The target was immunity protein 35 of a polymorphic toxin system from Hymenobacter.

Target sequence: MIPQEHFRKIDDEQLKLVGALEGYCPVQAEGTVNAYPFYFRARWKEWAFSIAETSLMDAVDMQSFEGGEAYGFLVSGSVPGKYDASWMDYDVAEAIIKDCCRQYHQLRSA

Starting antibody Fv, with heavy chain (HC) and light chain (LC) each numbered sequentially: VH: EVQLVESGGGLVQPGGSLRLSCAASGFTYDLPKDHWVRQSPGKGLEWVARIFTYVNITRYADSVKGRFTISADTSKNTAYLQMNSLRAEDTAIYYCSRSEPPRGQFFEYWGQGTLVTVSS VL: DIQMTQSPILLSASVGDRVTITCRASQDEEYLVAWYQQRTNGSPRLLIYSDSNLASGVPSRFSGSRSGTDFTLTISSLQPEDEADYYCQQYDFRSSTFGAGTKVEIK

The two are predicted to dock like this:
Amino acid sequence: MIPQEHFRKIDDEQLKLVGALEGYCPVQAEGTVNAYPFYFRARWKEWAFSIAETSLMDAVDMQSFEGGEAYGFLVSGSVPGKYDASWMDYDVAEAIIKDCCRQYHQLRSA
Amino acid sequence: EVQLVESGGGLVQPGGSLRLSCAASGFTYDLPKDHWVRQSPGKGLEWVARIFTYVNITRYADSVKGRFTISADTSKNTAYLQMNSLRAEDTAIYYCSRSEPPRGQFFEYWGQGTLVTVSS
Amino acid sequence: DIQMTQSPILLSASVGDRVTITCRASQDEEYLVAWYQQRTNGSPRLLIYSDSNLASGVPSRFSGSRSGTDFTLTISSLQPEDEADYYCQQYDFRSSTFGAGTKVEIK
Repeated sequence: MIPQEHFRKIDDEQLKLVGALEGYCPVQAEGTVNAYPFYFRARWKEWAFSIAETSLMDAVDMQSFEGGEAYGFLVSGSVPGKYDASWMDYDVAEAIIKDCCRQYHQLRSA
Repeated sequence: EVQLVESGGGLVQPGGSLRLSCAASGFTYDLPKDHWVRQSPGKGLEWVARIFTYVNITRYADSVKGRFTISADTSKNTAYLQMNSLRAEDTAIYYCSRSEPPRGQFFEYWGQGTLVTVSS
Repeated sequence: DIQMTQSPILLSASVGDRVTITCRASQDEEYLVAWYQQRTNGSPRLLIYSDSNLASGVPSRFSGSRSGTDFTLTISSLQPEDEADYYCQQYDFRSSTFGAGTKVEIK
């Protein structure tokens, strides 16, 4: 099956979010949230989103490093059983990324 | 016609520095990613660094992290690799490559390479 | 880290032969494989991306396939200009690793 989109720019001034979604198997994105690097990955039944708040750890590596959440913000989730996150629709991926950014901003404003 | 031209290679002593340039022409990409890949007899082909200029995100191979810095000047359509604290094992032909999403992680276009020799 | 074990190291064949080169990944994860050709004194040239997609300008005698952790580059009918080194590469946003290469010689 060939998806309709193979990449998508994300630019949301309200969330201070700039990035791009790219590819399938897995669906991935990288960019910045409030100038901090972020990484998003979706595969199989799960996705993960990370923001690196220090240059000591890449956002990409936070998702596989035990204790990686200590270097910024890290959240993950699952998708419904009939869906394969490796082929996630980009509207869904963008919505997840933006929701994670809202959670992040809320945590940092408190 | 797309073209990538590397320059800046040469002979340098261990601990020294070099700056490589990759001049690109003929590309019509909105979202270029620039890479450096090196080739040596001992280690073969090895990815070194990439930059995604749209979001100014860089990533490095562990073997060069902290010593090398990739950058780009979009007004000159040129990518750079600043190499500091050079070691003998950095001796290689350095190629630049340019890609774009969704083909951003493999090497569709390659330059001719520039030789870096690190020797005392 | 994912290791890419490429075989054979050296392959000698005649024009017209069917040639097969294999790469085996050390782990079964979601990543993609590309294949490159490098002629003597040349730069690498992309042949195959995303396991099986033919790059622009590459002859249809080249094909790629995947079975689990085994990735195969096939040349259906070897031509004189196919004498070169061939490399596999696994890639994603996290990492990129090349095989050690296969030299293809014409008898």

Every structure and effect on binding described here came from computation, not experiment.

In round 1, the predicted outcome of HC Arg50→Leu for engagement of the target was a large loss. The CDR-H2 arginine had formed a salt bridge with target Glu30. Leucine offered no charge to pair with that carboxylate, and the variant could not be placed reliably on the target.

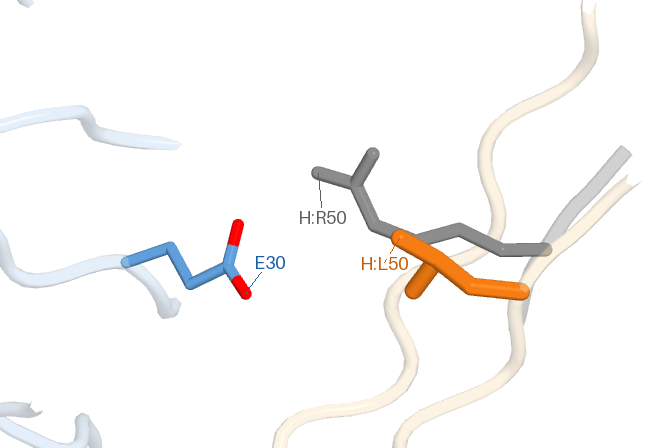
HC Arg50→Leu beside target Glu30, with the old side chain gray, the new one orange and the target blue. Only one of the repeated predictions is pictured each time, with dashes for its possible hydrogen bonds; the text follows the consensus of the predictions, so the two can differ.

Round 2 combined HC Tyr54→Asp with LC Phe93→Lys, and the computed guess was that they greatly weakened binding. The tyrosine had rested on target Lys9, Val18 and Gly19, and the phenylalanine on target Glu22, Gln28, Ala29, Glu30 and Tyr39. With both rings exchanged for charges, no trustworthy complex emerged, and neither mutation could be blamed separately.

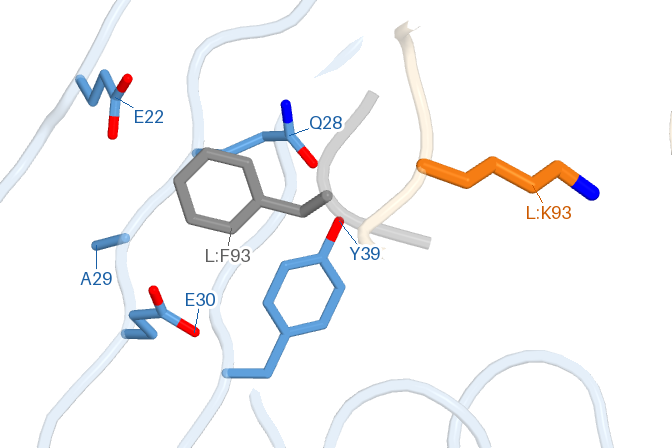
LC Phe93→Lys, overlaid on the earlier pose, with target Glu22, Gln28, Ala29, Glu30 and Tyr39.

All told, the HC Leu31→Asp variant of round 3 was predicted to bind more strongly. This CDR-H1 leucine had touched target Phe7 and Lys9. Aspartate gave up the ring contact but added a salt bridge to the lysine, suggesting that charge pairing suited this spot. The variant became the running best.

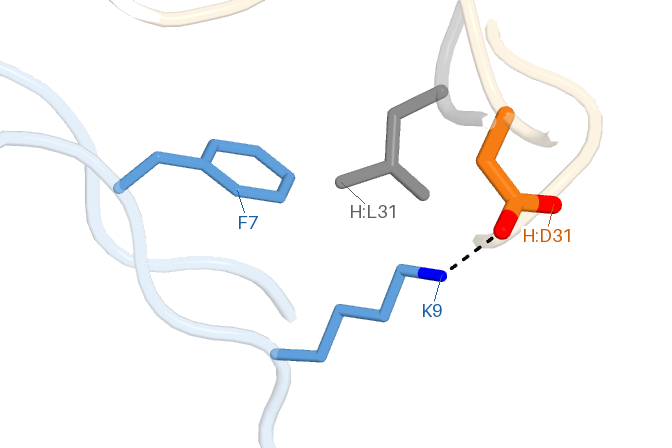
HC Leu31→Asp with target Phe7 and Lys9.

Introducing HC Arg50→Asn in round 4 gave a steep decline in modelled binding. Short, neutral asparagine lost the bridge to target Glu30 and found no lasting partner. Since polar and hydrophobic replacements had both failed, arginine's charge and reach probably mattered.

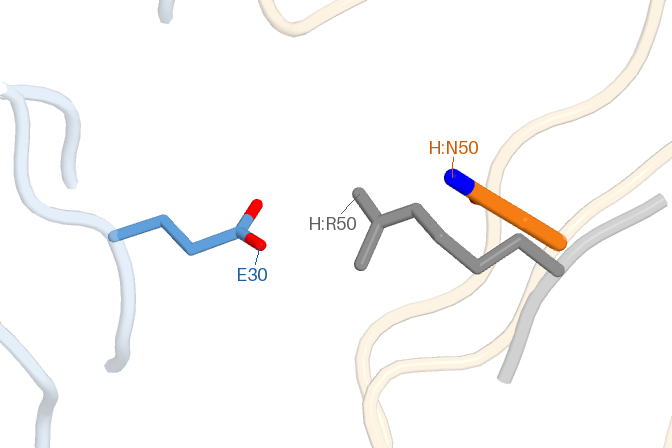
HC Arg50→Asn with target Glu30.

In round 5, the computed outcome of HC Val55→Gln was a large loss. Valine, in CDR-H2, had nestled against target Val18, Gly19, Glu30 and Gly31, whereas glutamine kept only the first of these. A surface formed partly by glycine backbone apparently suited a compact, nonpolar group.

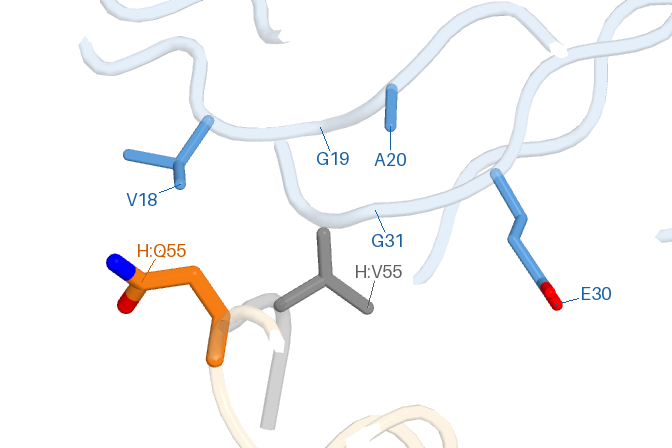
HC Val55→Gln with target Val18, Gly19, Ala20, Glu30 and Gly31.

For HC Val55→Leu plus HC Pro102→Leu in round 6, the expectation was much weaker binding. No dependable bound arrangement was found. Leucine may have been too large for the valine's niche, but replacing the CDR-H3 proline, which had touched target His6, could also have been responsible.

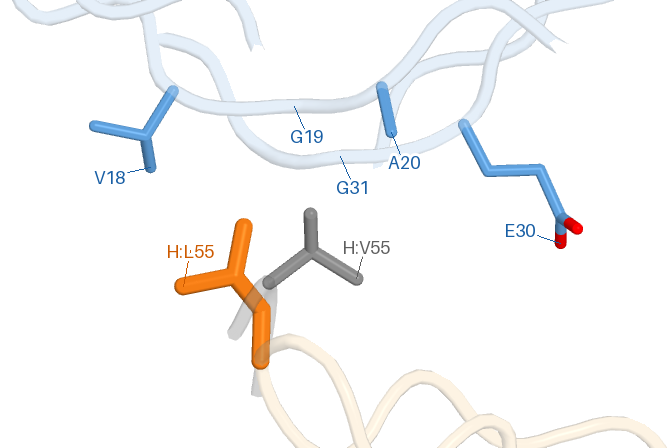
HC Val55→Leu with target Val18, Gly19, Ala20, Glu30 and Gly31.

Overall, the HC Gly104→Lys variant of round 7 was predicted to bind about as well as the running best. Glycine, in CDR-H3, had made a backbone hydrogen bond to target Glu22, while lysine leaned on target Phe7 instead. The exchange seemed even, and the mutation was not kept.

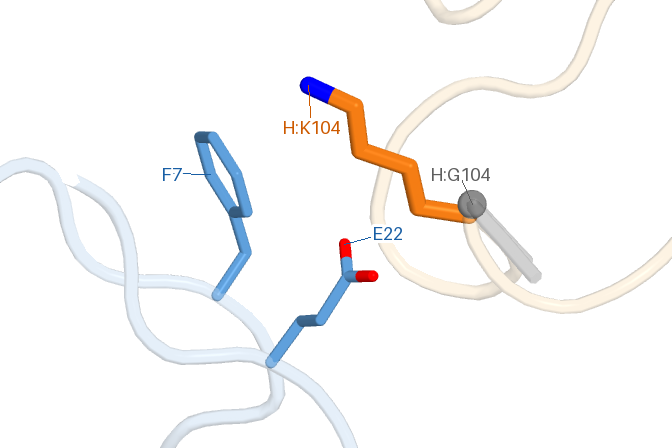
HC Gly104→Lys with target Phe7 and Glu22.

Introducing HC Val55→Asp in round 8 brought a sharp decline in predicted binding. Of valine's packing partners only target Gly31 remained, and the new carboxylate sat near target Glu30. Charge repulsion probably compounded the lost packing.

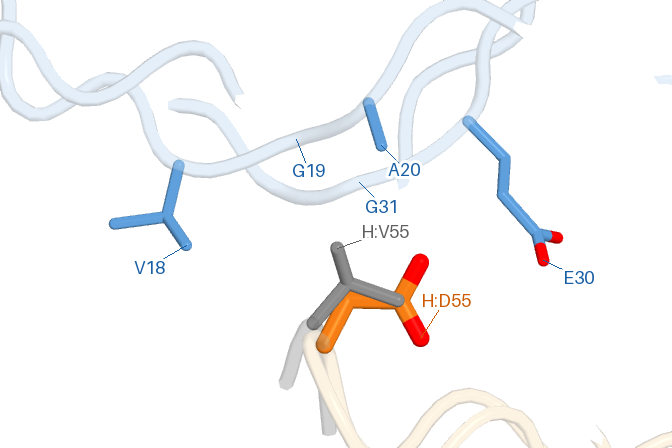
HC Val55→Asp with target Val18, Gly19, Ala20, Glu30 and Gly31.

In round 9, the modelled outcome of HC Gly104→Ile was an improvement. Isoleucine traded the backbone hydrogen bond for packing against both target Phe7 and Glu22, where lysine had reached only the ring. Its branched hydrocarbon plausibly filled the space better, and it joined HC Asp31 in the running best.

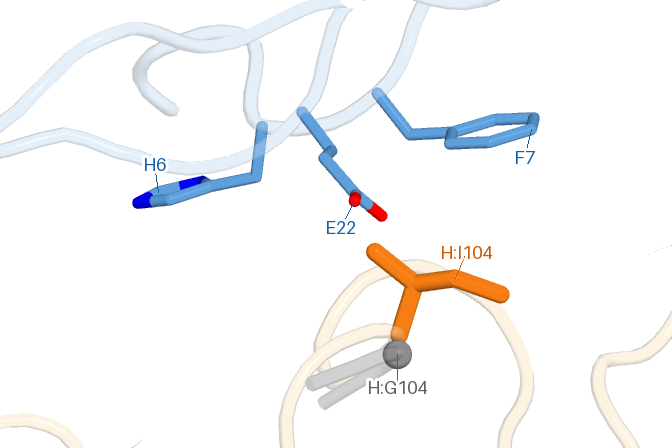
HC Gly104→Ile with target His6, Phe7 and Glu22.

Round 10 paired HC Tyr54→Phe with LC Phe93→Asp, and the computed guess was that they weakened binding. HC Phe54 retained target Lys9 and Val18 and added target Gly19 and Ala20. In CDR-L3, however, aspartate merely grazed target Gln28, Tyr39 and Val60. That thinner contact may have been costly, but neither mutation was tested alone.

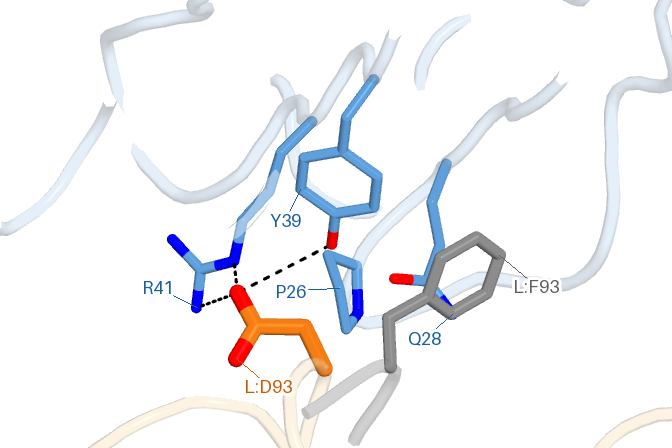
LC Phe93→Asp, with the old binder overlaid on the new pose, beside target Pro26, Gln28, Tyr39 and Arg41.

On balance, the HC Ile57→Leu variant of round 11 was expected to bind much as before. Both isomers lay against target Glu30 and Gly31, and leucine also reached target Pro37. The extra contact brought no evident benefit, so isoleucine stayed.

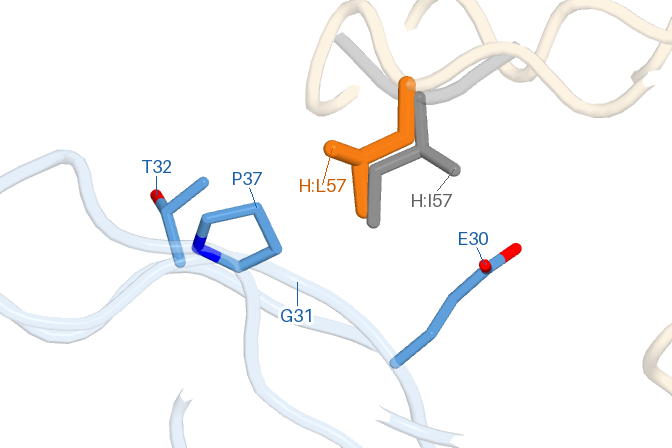
HC Ile57→Leu with target Glu30, Gly31, Thr32 and Pro37.

Introducing HC Lys33→Arg in round 12 produced a decline in computed binding. Lysine had formed a salt bridge with target Glu22, and arginine bridged to both target Glu22 and Glu30. The contacts did not explain the loss.

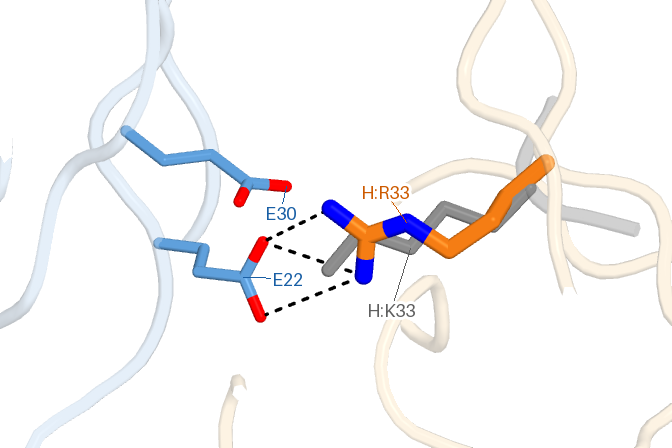
HC Lys33→Arg with target Glu22 and Glu30.

In round 13, the predicted outcome of LC Glu30→Ser was essentially no change. The CDR-L1 glutamate had touched target Cys25 and Trp44, with hydrogen bonds to target Trp44 and Ser86. Serine instead made a backbone hydrogen bond to target Arg43, which perhaps compensated. The running best kept glutamate.

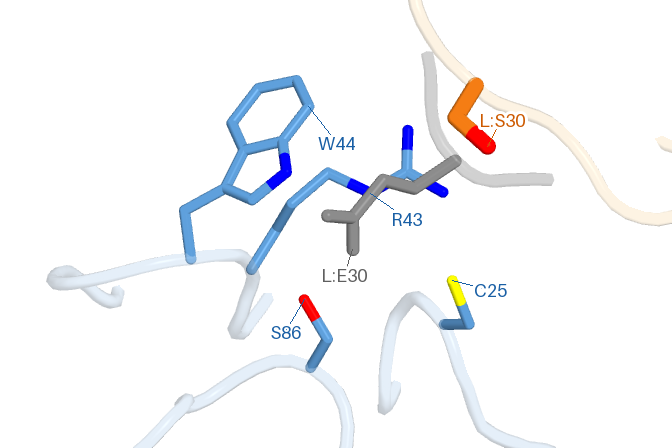
LC Glu30→Ser with target Cys25, Arg43, Trp44 and Ser86.

For HC Pro32→Tyr plus HC Gln105→Arg in round 14, the expectation was stronger binding. HC position 32 made no persistent target contact before or after. HC Arg105 preserved glutamine's packing against target Glu22, and added a salt bridge to target Glu5, contact with target Gly23 and a hydrogen bond to the backbone of target Tyr24. A long cation plausibly suited this acidic patch, although an effect of tyrosine on loop shape could not be excluded. Both mutations entered the running best.

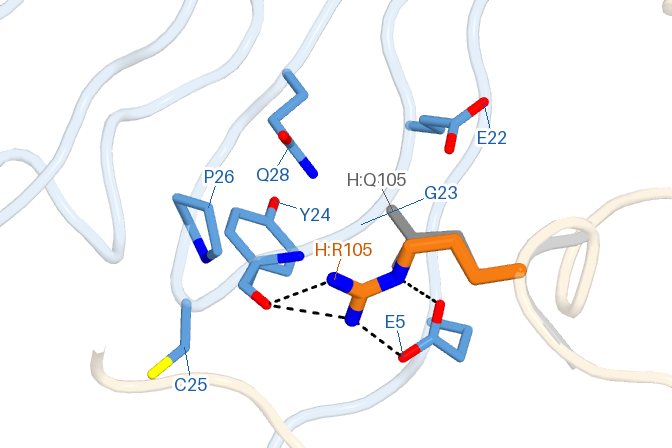
HC Gln105→Arg with target residues including Glu5, Glu22, Gly23 and Tyr24.

All told, the LC Phe93→Glu variant of round 15 was predicted to bind about the same. Glutamate lost much of the ring's packing and approached the like charges of target Glu22 and Glu30, while touching target Tyr39 and Val60. Rearranged salt bridges from HC Lys33 and HC Arg59 may have offset the cost. Phenylalanine was retained.

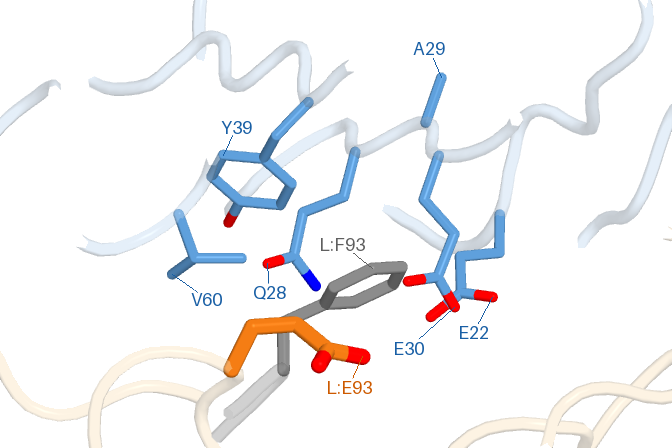
LC Phe93→Glu with target Glu22, Gln28, Ala29, Glu30, Tyr39 and Val60.

The overall best design came from round 14 and carried HC Leu31→Asp, Pro32→Tyr, Gly104→Ile and Gln105→Arg. It was predicted to bind far better than the start, with a confidently modelled interface.

Final sequence: VH: EVQLVESGGGLVQPGGSLRLSCAASGFTYDDYKDHWVRQSPGKGLEWVARIFTYVNITRYADSVKGRFTISADTSKNTAYLQMNSLRAEDTAIYYCSRSEPPRIRFFEYWGQGTLVTVSS VL: DIQMTQSPILLSASVGDRVTITCRASQDEEYLVAWYQQRTNGSPRLLIYSDSNLASGVPSRFSGSRSGTDFTLTISSLQPEDEADYYCQQYDFRSSTFGAGTKVEIK

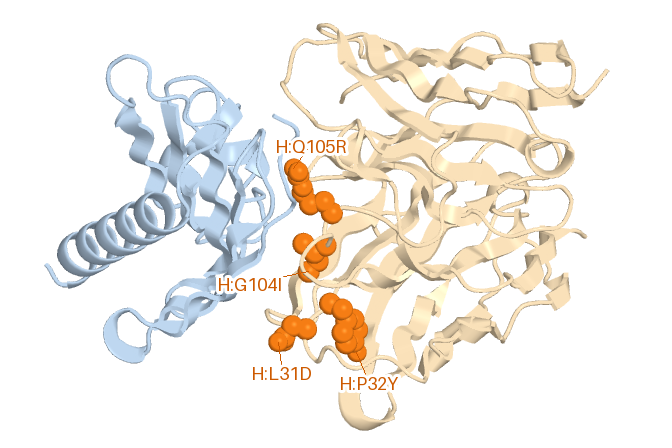
The final complex, with the target pale blue, the binder pale orange and side chains that differ from the start as orange spheres.

The predictions favored a binder that matched this target's charges: arginine at HC 50 for target Glu30, lysine at HC 33 for target Glu22, and aspartate at HC 31 for target Lys9. Arginine at HC 105, facing target Glu5, was favored in company with HC Tyr32. They also favored closely fitted nonpolar groups, with compact valine at HC 55 against target Val18 and Gly31, and isoleucine at HC 104 against target Phe7 and Glu22. HC 57, LC 30 and LC 93 each tolerated a substitution. The changes to avoid, by these predictions, were neutralizing HC Arg50, making HC Val55 larger or polar, exchanging HC Lys33 for arginine, and altering HC Tyr54 while placing a charge at LC 93.